Successive replacements in a nanobody against TsaE

A tryptophan in a loop is the most distinctive residue at this site on TsaE, the tRNA threonylcarbamoyladenosine biosynthesis protein from Eubacteriales. TsaE is an ATPase that helps bacteria make a modified base in tRNA. The binder is a nanobody, numbered sequentially along the chain shown.

Target, TsaE: MIEELPLIPIETKETHSPEETESLGAYVGETYPDTQVIALLGELGAGKTAFVRGLARQRQTVDQVSSPTYAIVNEYRGKRPICHFDMYRITDSDSLYDIGWEDYLSSGGLCVVEWSENILDALPEGTLFVRIEKTGEQSRRITLLKKEGEGC
Binder, starting design: QVQLQESGGGLVQAGGSLRLSCAASGGYLSIVAMAWFRQAPGKAREFAAGINILDGYTDYEDSVKGRFTISRDNAKNTMYLQMNSLKPEDTAVYYCAARTVLRRGSFYLEGKMNYWGKGTQVTVSS

Modelled complex:
């Protein structure tokens, strides 16, 4: 597996409530409709779940959005489904294979990945990175990034 | 390019406390981890404390665990090192460092840090 991935920022937004963060998730889903993988970067409580609710709203999925930490993957069903992963416990290629990562990539749905640094070499071209940082109790800075050298 | 500016160093008696600050500017949106390294007189520069910006997890060199606390204020793009129960062996130049390349595993290898501050002197007298 590759150990390093240089990223460059392409867009930065600020939000001032969980509802604004959710709306930004919907904005990203609308603006980048062909993205196969969205990699979420952010600490616990930063707003990743709110962002994913926005993605789910834009895709009109039907299941409740929640953290996939214990399940490893949550599937949100719909015409444009979302598979939401937490890769924290994925430490080798056998574990990644066992959860069916390649099958999810080929499914036509959106893969949203937390802890993507555990699977850097398995991320496809065009992966959109979304970093969510707390800047206050209700406020967040959300940065969209891409791999260095990729076109838009 | 990322620019790092340390402050808060100085002279303090053993048992005392200091708080170091490192303000990031320029290309700081790419920062994925930050760390403090220190170089005591006649010694190699060594890792002291680090913070993974992406998940908030911290790591410490064994000799400072329980005495030093690293933290970050994202709104100010500033990292802090709270140093308590200081000992004469903590005397060193303390360097702020930042990493802008996402990586698997440890972010705090000296040769892999992308940007460095100029350092701030901490002197602990007995």
């Amino acid at each position: 597996m590759i150990e390093e991935l240089p990223l460059i920022p392409i867009e930065t937004k600020e939000t001032h409530s969980p509802e604004e963060t959710e709306s930004l998730g919907a904005y990203v889903g609308e603006t980048y409709p062909d993205t196969q993988v969205i990699a979420l970067l952010g600490e616990l409580g930063a707003g990743k779940t709110a962002f994913v609710r926005g993605l789910a709203r834009q895709r009109q999925t039907v299941d409740q959005v929640s953290s996939p930490t214990y399940a490893i993957v949550n599937e949100y069903r719909g015409k444009r489904p979302i598979c939401h992963f937490d890769m924290y416990r994925i430490t080798d290629s056998d574990s990644l294979y066992d959860i069916g990562w390649e099958d999810y990539l080929s499914s036509g749905g959106l893969c949203v990945v937390e802890w993507s640094e555990n699977i850097l070499d398995a991320l496809p071209e065009g992966t959109l990175f979304v970093r969510i940082e707390k800047t206050g109790e209700q406020s967040r800075r959300i940065t969209l990034l891409k791999k260095e050298g990729e076109g838009c | 390019q990322v620019q790092l500016q340390e402050s808060g160093g100085g002279l303090v008696q053993a048992g005392g406390s200091l708080r170091l600050s490192c303000a990031a500017s320029g290309g700081y949106l790419s920062i994925v981890a930050m760390a403090w390294f220190r170089q005591a007189p006649g010694k190699a520069r060594e890792f002291a404390a680090g913070i993974n910006i992406l998940d908030g997890y911290t790591d410490y060199e064994d000799s400072v665990k329980g005495r030093f606390t690293i933290s970050r204020d994202n709104a100010k793009n500033t990292m802090y090192l709270q140093m308590n129960s200081l000992k004469p062996e903590d005397t060193a130049v303390y360097y702020c460092a930042a990493r802008t390349v996402l990586r698997r595993g440890s972010f705090y290898l000296e040769g892999k840090m992308n940007y460095w501050g100029k350092g701030t002197q901490v002197t602990v007298s007995s």

That tryptophan is W115. Around it the target offers greasy residues (L5, L7, L41, L120, F129), acids (E4, E43, E133) and bases (R131, K134, R141). In the starting model, the binder's L29 in CDR1 rests against P9, T12 and R141, and L54 in CDR2 covers L41. In CDR3, L102 reaches the greasy patch, while R99, R103 and K112 all form salt bridges with E4. In the framework, R72 pairs with E133, and N74 and N77 hydrogen-bond with R141. Everything here, structures and outcomes alike, is computed; nothing has been measured. Each replacement is made on the current lead, the best design so far, and is kept only if it is predicted to do better.

Trial 1. The replacement is I53L, in CDR2. In the starting design, I53 makes only slight contact with the target's E133. Introducing I53L into the binder raises its predicted affinity for the target, so L53 is carried forward. The new leucine lies lightly against R131 instead. Both side chains are greasy and similar in size, and so small a change in contact does not really explain the gain.

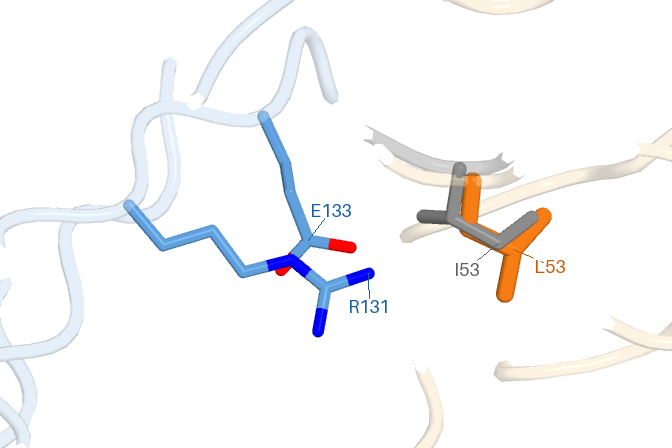
Close-up of I53L, with the old side chain in gray, the new one in orange and the target's R131 and E133 in blue. The close-ups each come from a single predicted structure, whose polar contacts are dashed; only those that persist from model to model count as bonds in the text.

Trial 2. L102F changes the CDR3 residue that sits deepest in the greasy patch. L102 packs against the target's L5, E117 and L120, and its backbone hydrogen-bonds with that of L5. With L102F in place, the binder is predicted to underperform the running best, and L102 stays. F102 gains L7 and F129 but gives up both the packing and the backbone hydrogen bond at L5. A likely reason is that the bulkier ring fits only by disturbing that pairing.

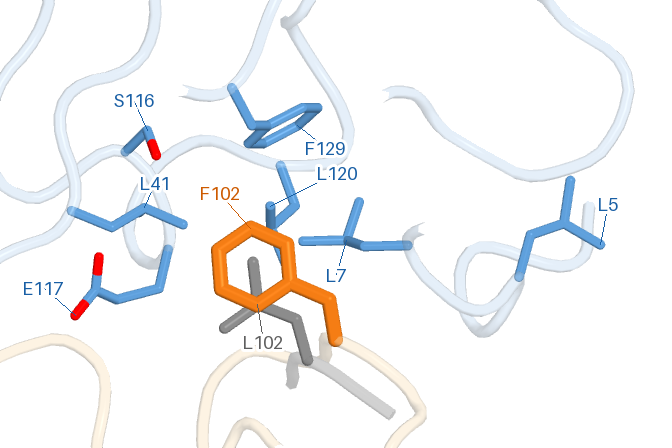
Close-up of L102F, with the target's L5, L7, L41, S116, E117, L120 and F129.

Trial 3. L29I exchanges one greasy CDR1 side chain for its isomer. L29 packs on the target's P9, T12 and R141, and its backbone hydrogen-bonds to R131. Carrying L29I, the binder forms an interaction with the target that is predicted to be far weaker than that of the running best, so L29 stays. I29 keeps the backbone bond, P9 and R141, but trades T12 for T143. Since size and greasiness hardly change, the side chain's shape is the probable cause.

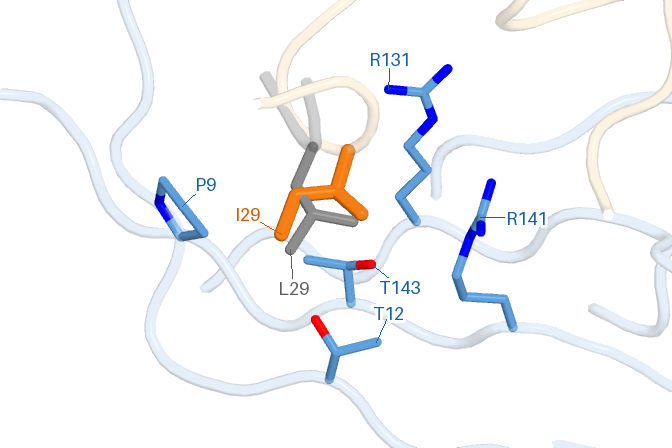
Close-up of L29I, with the target's P9, T12, R131, R141 and T143.

Trial 4. D55K reverses a charge in CDR2. D55 sits lightly against the target's E43 and W115. Probably, D55K leaves the binder binding the target about as tightly as before; this is a prediction, and the current lead is unchanged. K55 packs on W115 but comes close to K48, another positive charge. The gain at the tryptophan and the repulsion from the lysine may roughly cancel.

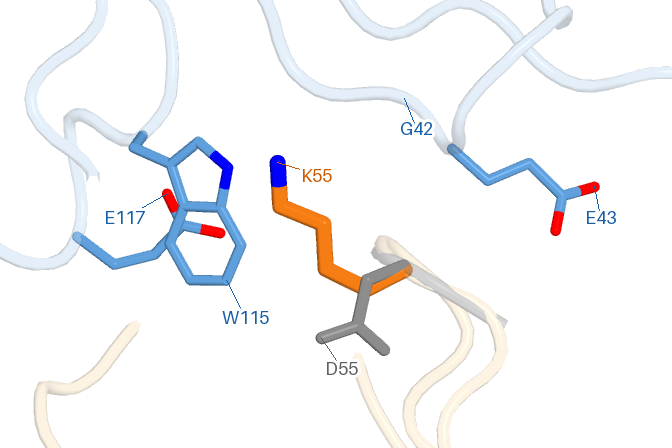
Close-up of D55K, with the target's G42, E43, W115 and E117.

Trial 5. L53Y returns to the CDR2 position of the first trial. L53 has only light contact with the target's R131. Introducing L53Y into the binder keeps its predicted affinity for the target about where it was, and L53 is retained. Y53 brushes both R131 and E133 without settling firmly on either. The larger aromatic side chain seems to find little extra surface here.

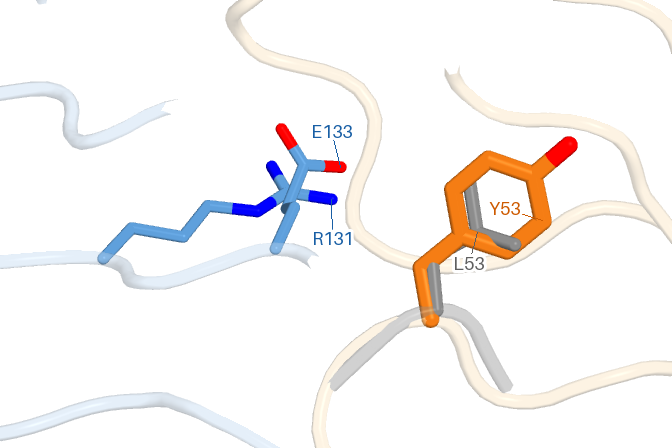
Close-up of L53Y, with the target's R131 and E133.

Trial 6. Y28H alters an aromatic residue in CDR1. Y28 lies lightly against the target's R141. With Y28H in place, the binder is predicted to underperform the running best, and Y28 remains. H28 has no lasting contact with the target. Elsewhere in the model, R72 of the binder gains a salt bridge with E43, yet the design still falls behind. The smaller, more polar ring probably gives up useful contact with the arginine.

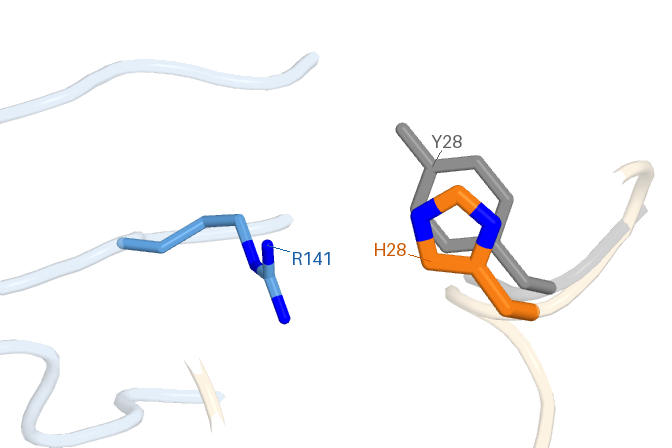
Close-up of Y28H, with the target's R141.

Trial 7. T100N exchanges one small polar residue for another in CDR3. T100 just reaches the target's P6. Carrying T100N, the binder forms an interaction with the target that is predicted to be stronger than that of the running best, so the current lead now carries I53L/T100N. N100 lightly touches P6 and L7, while L102 loses its packing on E117 and R104 its packing on N118. These contacts do not account for the improvement.

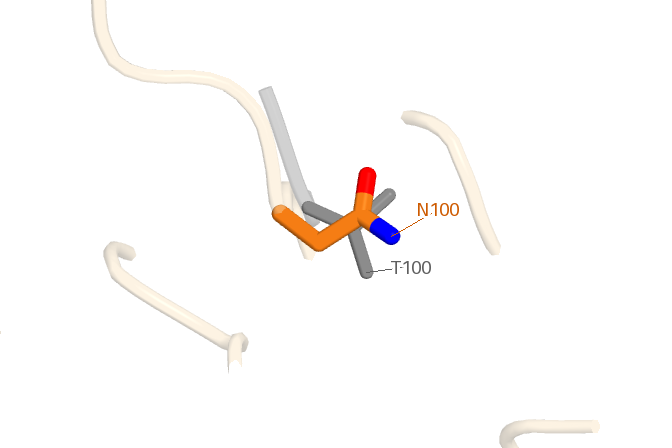
Close-up of T100N, where no target residue is close enough to be drawn.

Trial 8. I31L is another exchange of isomers, this time in CDR1. I31 meets the target through its backbone, which hydrogen-bonds to R131. Probably, I31L leaves the binder binding the target less tightly; so the prediction runs, and I31 stays. L31 keeps the same backbone bond, and Y28 and N74 even gain packing, on R141 and E133. The listed contacts therefore do not explain the loss, though the change in side-chain shape may matter.

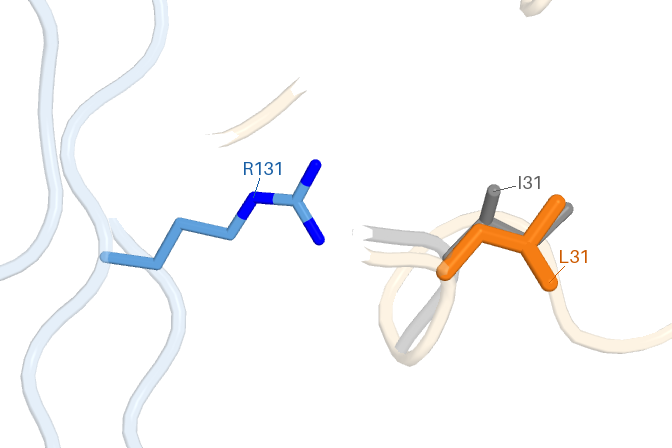
Close-up of I31L, with the target's R131.

Trial 9. V101T puts a hydroxyl in place of a methyl group in CDR3. V101 packs on the target's E4, L5 and P6. Introducing V101T into the binder keeps its predicted affinity for the target about the same, and V101 is retained. T101 still packs on L5 and P6 but no longer on E4. The two side chains are nearly the same size, which probably explains why so little changes.

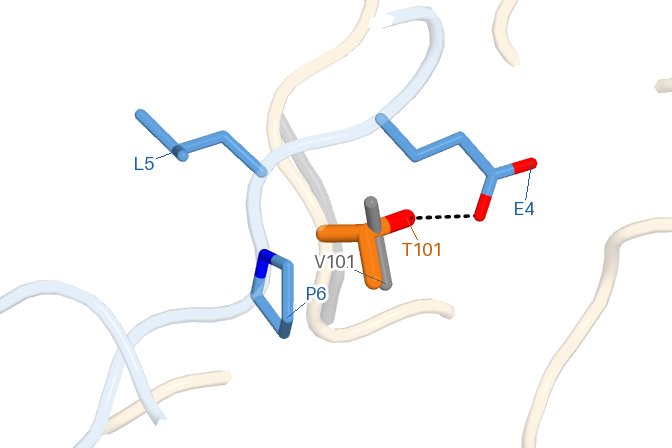
Close-up of V101T, with the target's E4, L5 and P6.

Trial 10. L29H brings a polar ring to the CDR1 position already tested with isoleucine. L29 packs on the target's P9, T12 and R141, with its backbone bonded to R131. With L29H in place, the binder is predicted to underperform the running best by a wide margin, so L29 stays. H29 keeps the backbone bond, but its side chain packs only on T143. The loss of all three of leucine's packing partners is the likely reason.

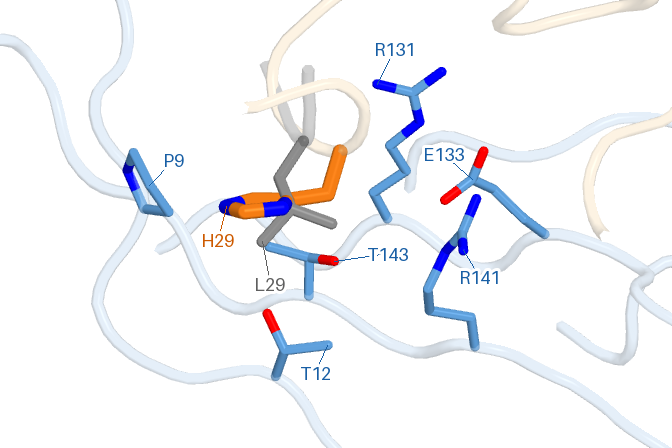
Close-up of L29H, with the target's P9, T12, R131, E133, R141 and T143.

Trial 11. V101H places a larger, polar ring in CDR3. V101 packs on the target's E4, L5 and P6. Carrying V101H, the binder forms an interaction with the target that is predicted to be weaker than that of the running best, and V101 remains. H101 packs on the same three residues, so the contacts alone do not show what is lost. Histidine's greater size and polarity may suit L5 and P6 less well.

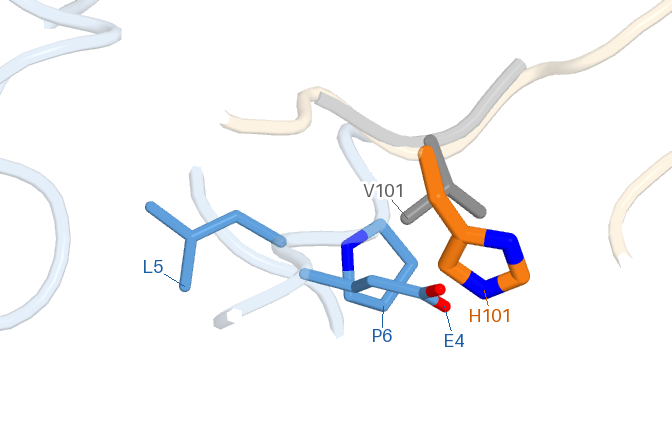
Close-up of V101H, with the target's E4, L5 and P6.

Trial 12. L29T tries a shorter, more polar side chain in CDR1. L29 packs on the target's P9, T12 and R141, and its backbone holds R131. Probably, L29T leaves the binder binding the target less tightly, according to the prediction, and L29 is kept. T29 retains the backbone bond and packs on T143, while the neighboring S30 picks up P9. Threonine is likely too small to replace the greasy surface that leucine provides.

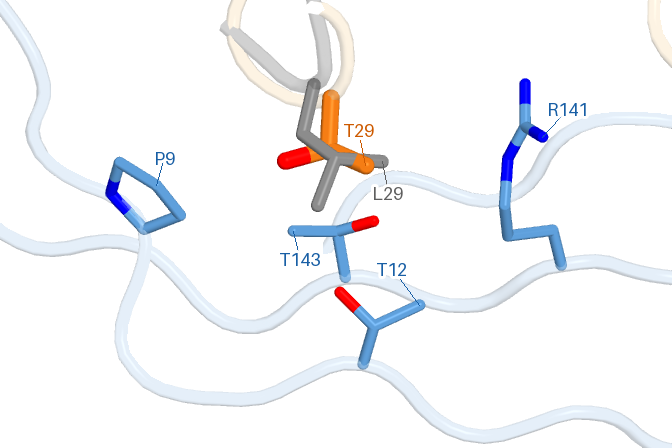
Close-up of L29T, with the target's P9, T12, R141 and T143.

Trial 13. L54I exchanges isomers in CDR2. L54 packs on the target's L41, and its backbone hydrogen-bonds with that of E43. Introducing L54I into the binder raises its predicted affinity for the target, and the current lead now carries I53L/T100N/L54I. I54 keeps both interactions and also packs on R131. That added contact is the likeliest reason, although L102 and R104 shift some of their contacts too.

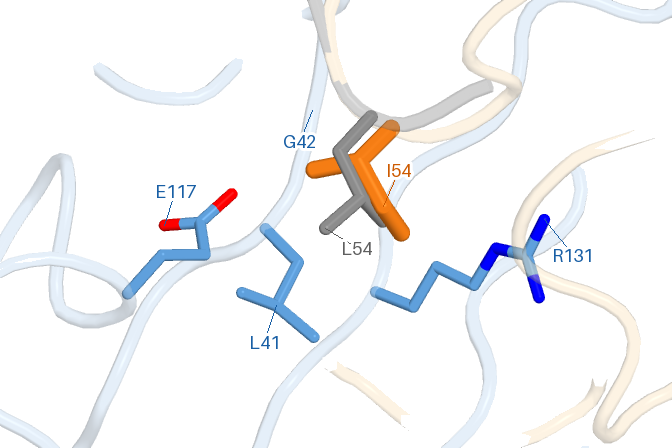
Close-up of L54I, with the target's L41, G42, E117 and R131.

Trial 14. F107Y adds a hydroxyl to an aromatic ring in CDR3. F107 has no lasting contact with the target. With F107Y in place, the binder is predicted to match the running best, more or less, and F107 stays. Y107 now grazes E117. R99 also gains a salt bridge with E4, and R104 a backbone hydrogen bond with E3. A residue at the margin of the interface probably has little influence either way.

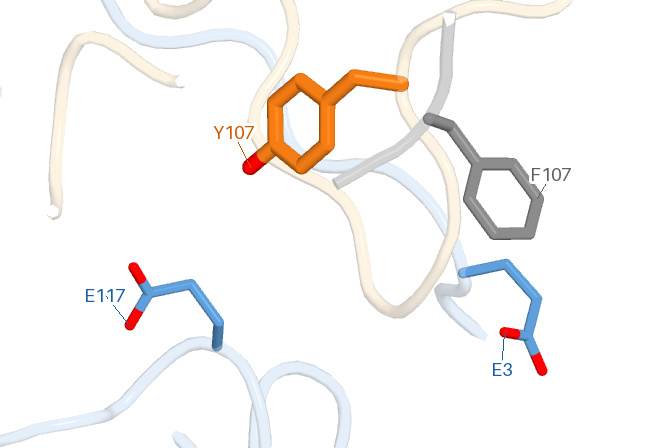
Close-up of F107Y, with the target's E3 and E117.

Trial 15. L29E puts a negative charge in CDR1. L29 packs on the target's P9, T12 and R141, with the usual backbone bond to R131. Carrying L29E, the binder forms an interaction with the target that is predicted to be weaker than that of the running best, so L29 stays. E29 keeps P9 and the backbone bond but loses T12 and R141. An acid might have paired with R141, but no salt bridge appears, and the lost packing probably costs more.

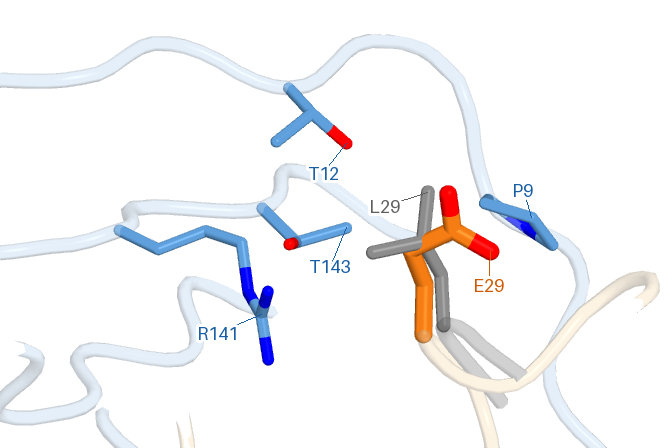
Close-up of L29E, with the target's P9, T12, R141 and T143.

Trial 16. I31W brings a large aromatic side chain into CDR1. I31 hydrogen-bonds to the target's R131 through its backbone. Probably, I31W leaves the binder binding the target less tightly, as far as the model can tell, and I31 is retained. W31 keeps that bond, but L29 loses P9, I54 loses R131, and L102 loses its backbone bond with L5. The extra bulk may be disturbing its neighbors.

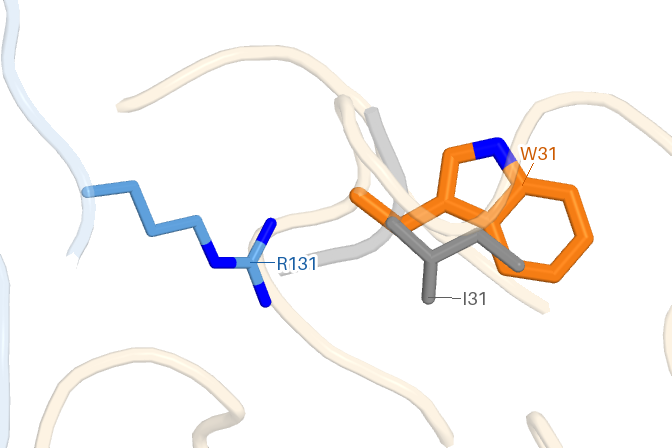
Close-up of I31W, with the target's R131.

Trial 17. I31K places a positive charge at the same CDR1 position. I31 relies on its backbone hydrogen bond to the target's R131. Introducing I31K into the binder sharply lowers its predicted affinity for the target, so I31 stays. The model does not settle on a reliable arrangement for this variant, which leaves no contacts to interpret. Placing a lysine near R131 could add repulsion, but that remains a guess.

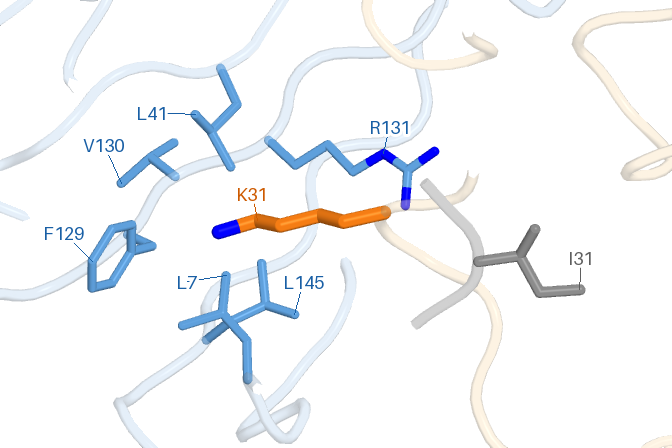
Close-up of I31K, with the variant laid onto the earlier design's pose and the target's L7, L41, F129, V130, R131 and L145.

Trial 18. I54Q replaces a greasy CDR2 side chain with a polar one of similar length. I54 packs on the target's L41 and R131, and its backbone pairs with E43. With I54Q in place, the binder is predicted to underperform the running best by a large margin, and I54 stays. Q54 still packs on L41, and its backbone bonds with both G42 and E43, but the packing on R131 is gone. A polar amide is probably a poor match for L41.

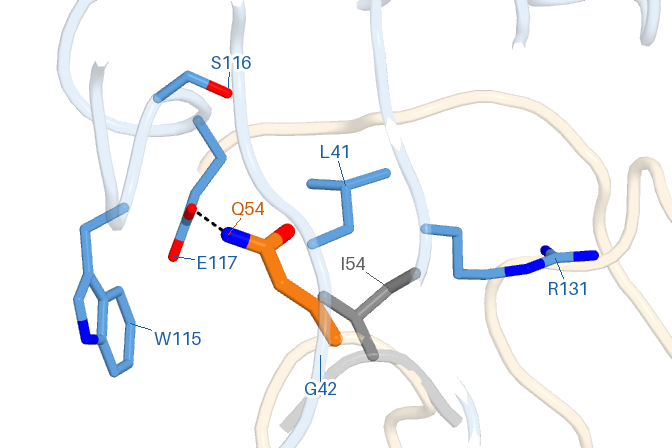
Close-up of I54Q, with the target's L41, G42, W115, S116, E117 and R131.

The overall best is the design carrying I53L/T100N/L54I. It is predicted to be far better than the starting design, though the modelled interface earns only moderate confidence.

Final design: QVQLQESGGGLVQAGGSLRLSCAASGGYLSIVAMAWFRQAPGKAREFAAGINLIDGYTDYEDSVKGRFTISRDNAKNTMYLQMNSLKPEDTAVYYCAARNVLRRGSFYLEGKMNYWGKGTQVTVSS

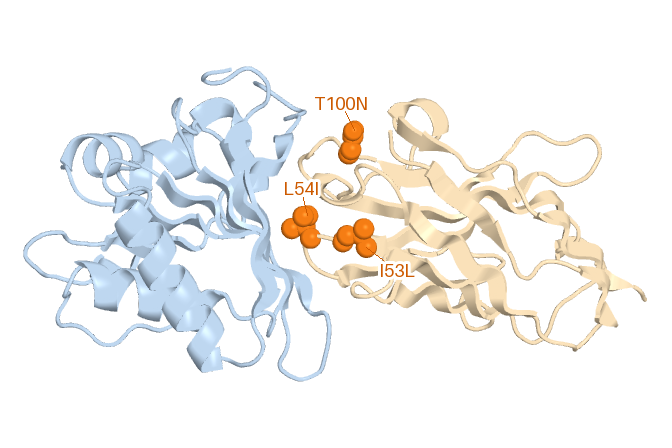
The whole final complex, with the target in pale blue, the binder in pale orange and the side chains that differ from the start as orange spheres.

What this target wants from a binder, as far as the predictions go, is greasy side chains of particular shapes, held in place by backbone hydrogen bonds. Position 29 gives the clearest lesson. They favor leucine there, against P9, T12 and R141; isoleucine, histidine, threonine and glutamate all lose T12 and all fare worse, even though the backbone bond to R131 survives each time. At position 31 they favor isoleucine over leucine, tryptophan and especially lysine, although the contacts do not fully say why.

At position 54, beside L41 and R131, a greasy side chain is favored: isoleucine improves on leucine, while glutamine is much worse despite its backbone bonds. At 102, leucine is preferred to the one alternative tried, phenylalanine, which loses the pairing with L5. Position 101 wants something small, valine or threonine, rather than histidine. At 28, tyrosine is favored over histidine near R141.

Other positions are more forgiving or harder to read. Leucine at 53 improves on isoleucine, but tyrosine does about as well as leucine. Asparagine at 100 helps for no visible reason. Either charge is tolerated at 55, near W115, and position 107 accepts phenylalanine or tyrosine.

The basic side chains facing E4, and N74 and N77 near R141, look useful in the models but were never replaced, so their value is untested. The main things to avoid are polar or charged side chains at 29 and 54, extra bulk at 31 and 102, and the assumption that a surviving backbone bond, or a new salt bridge elsewhere, will make up for a poorly fitting side chain.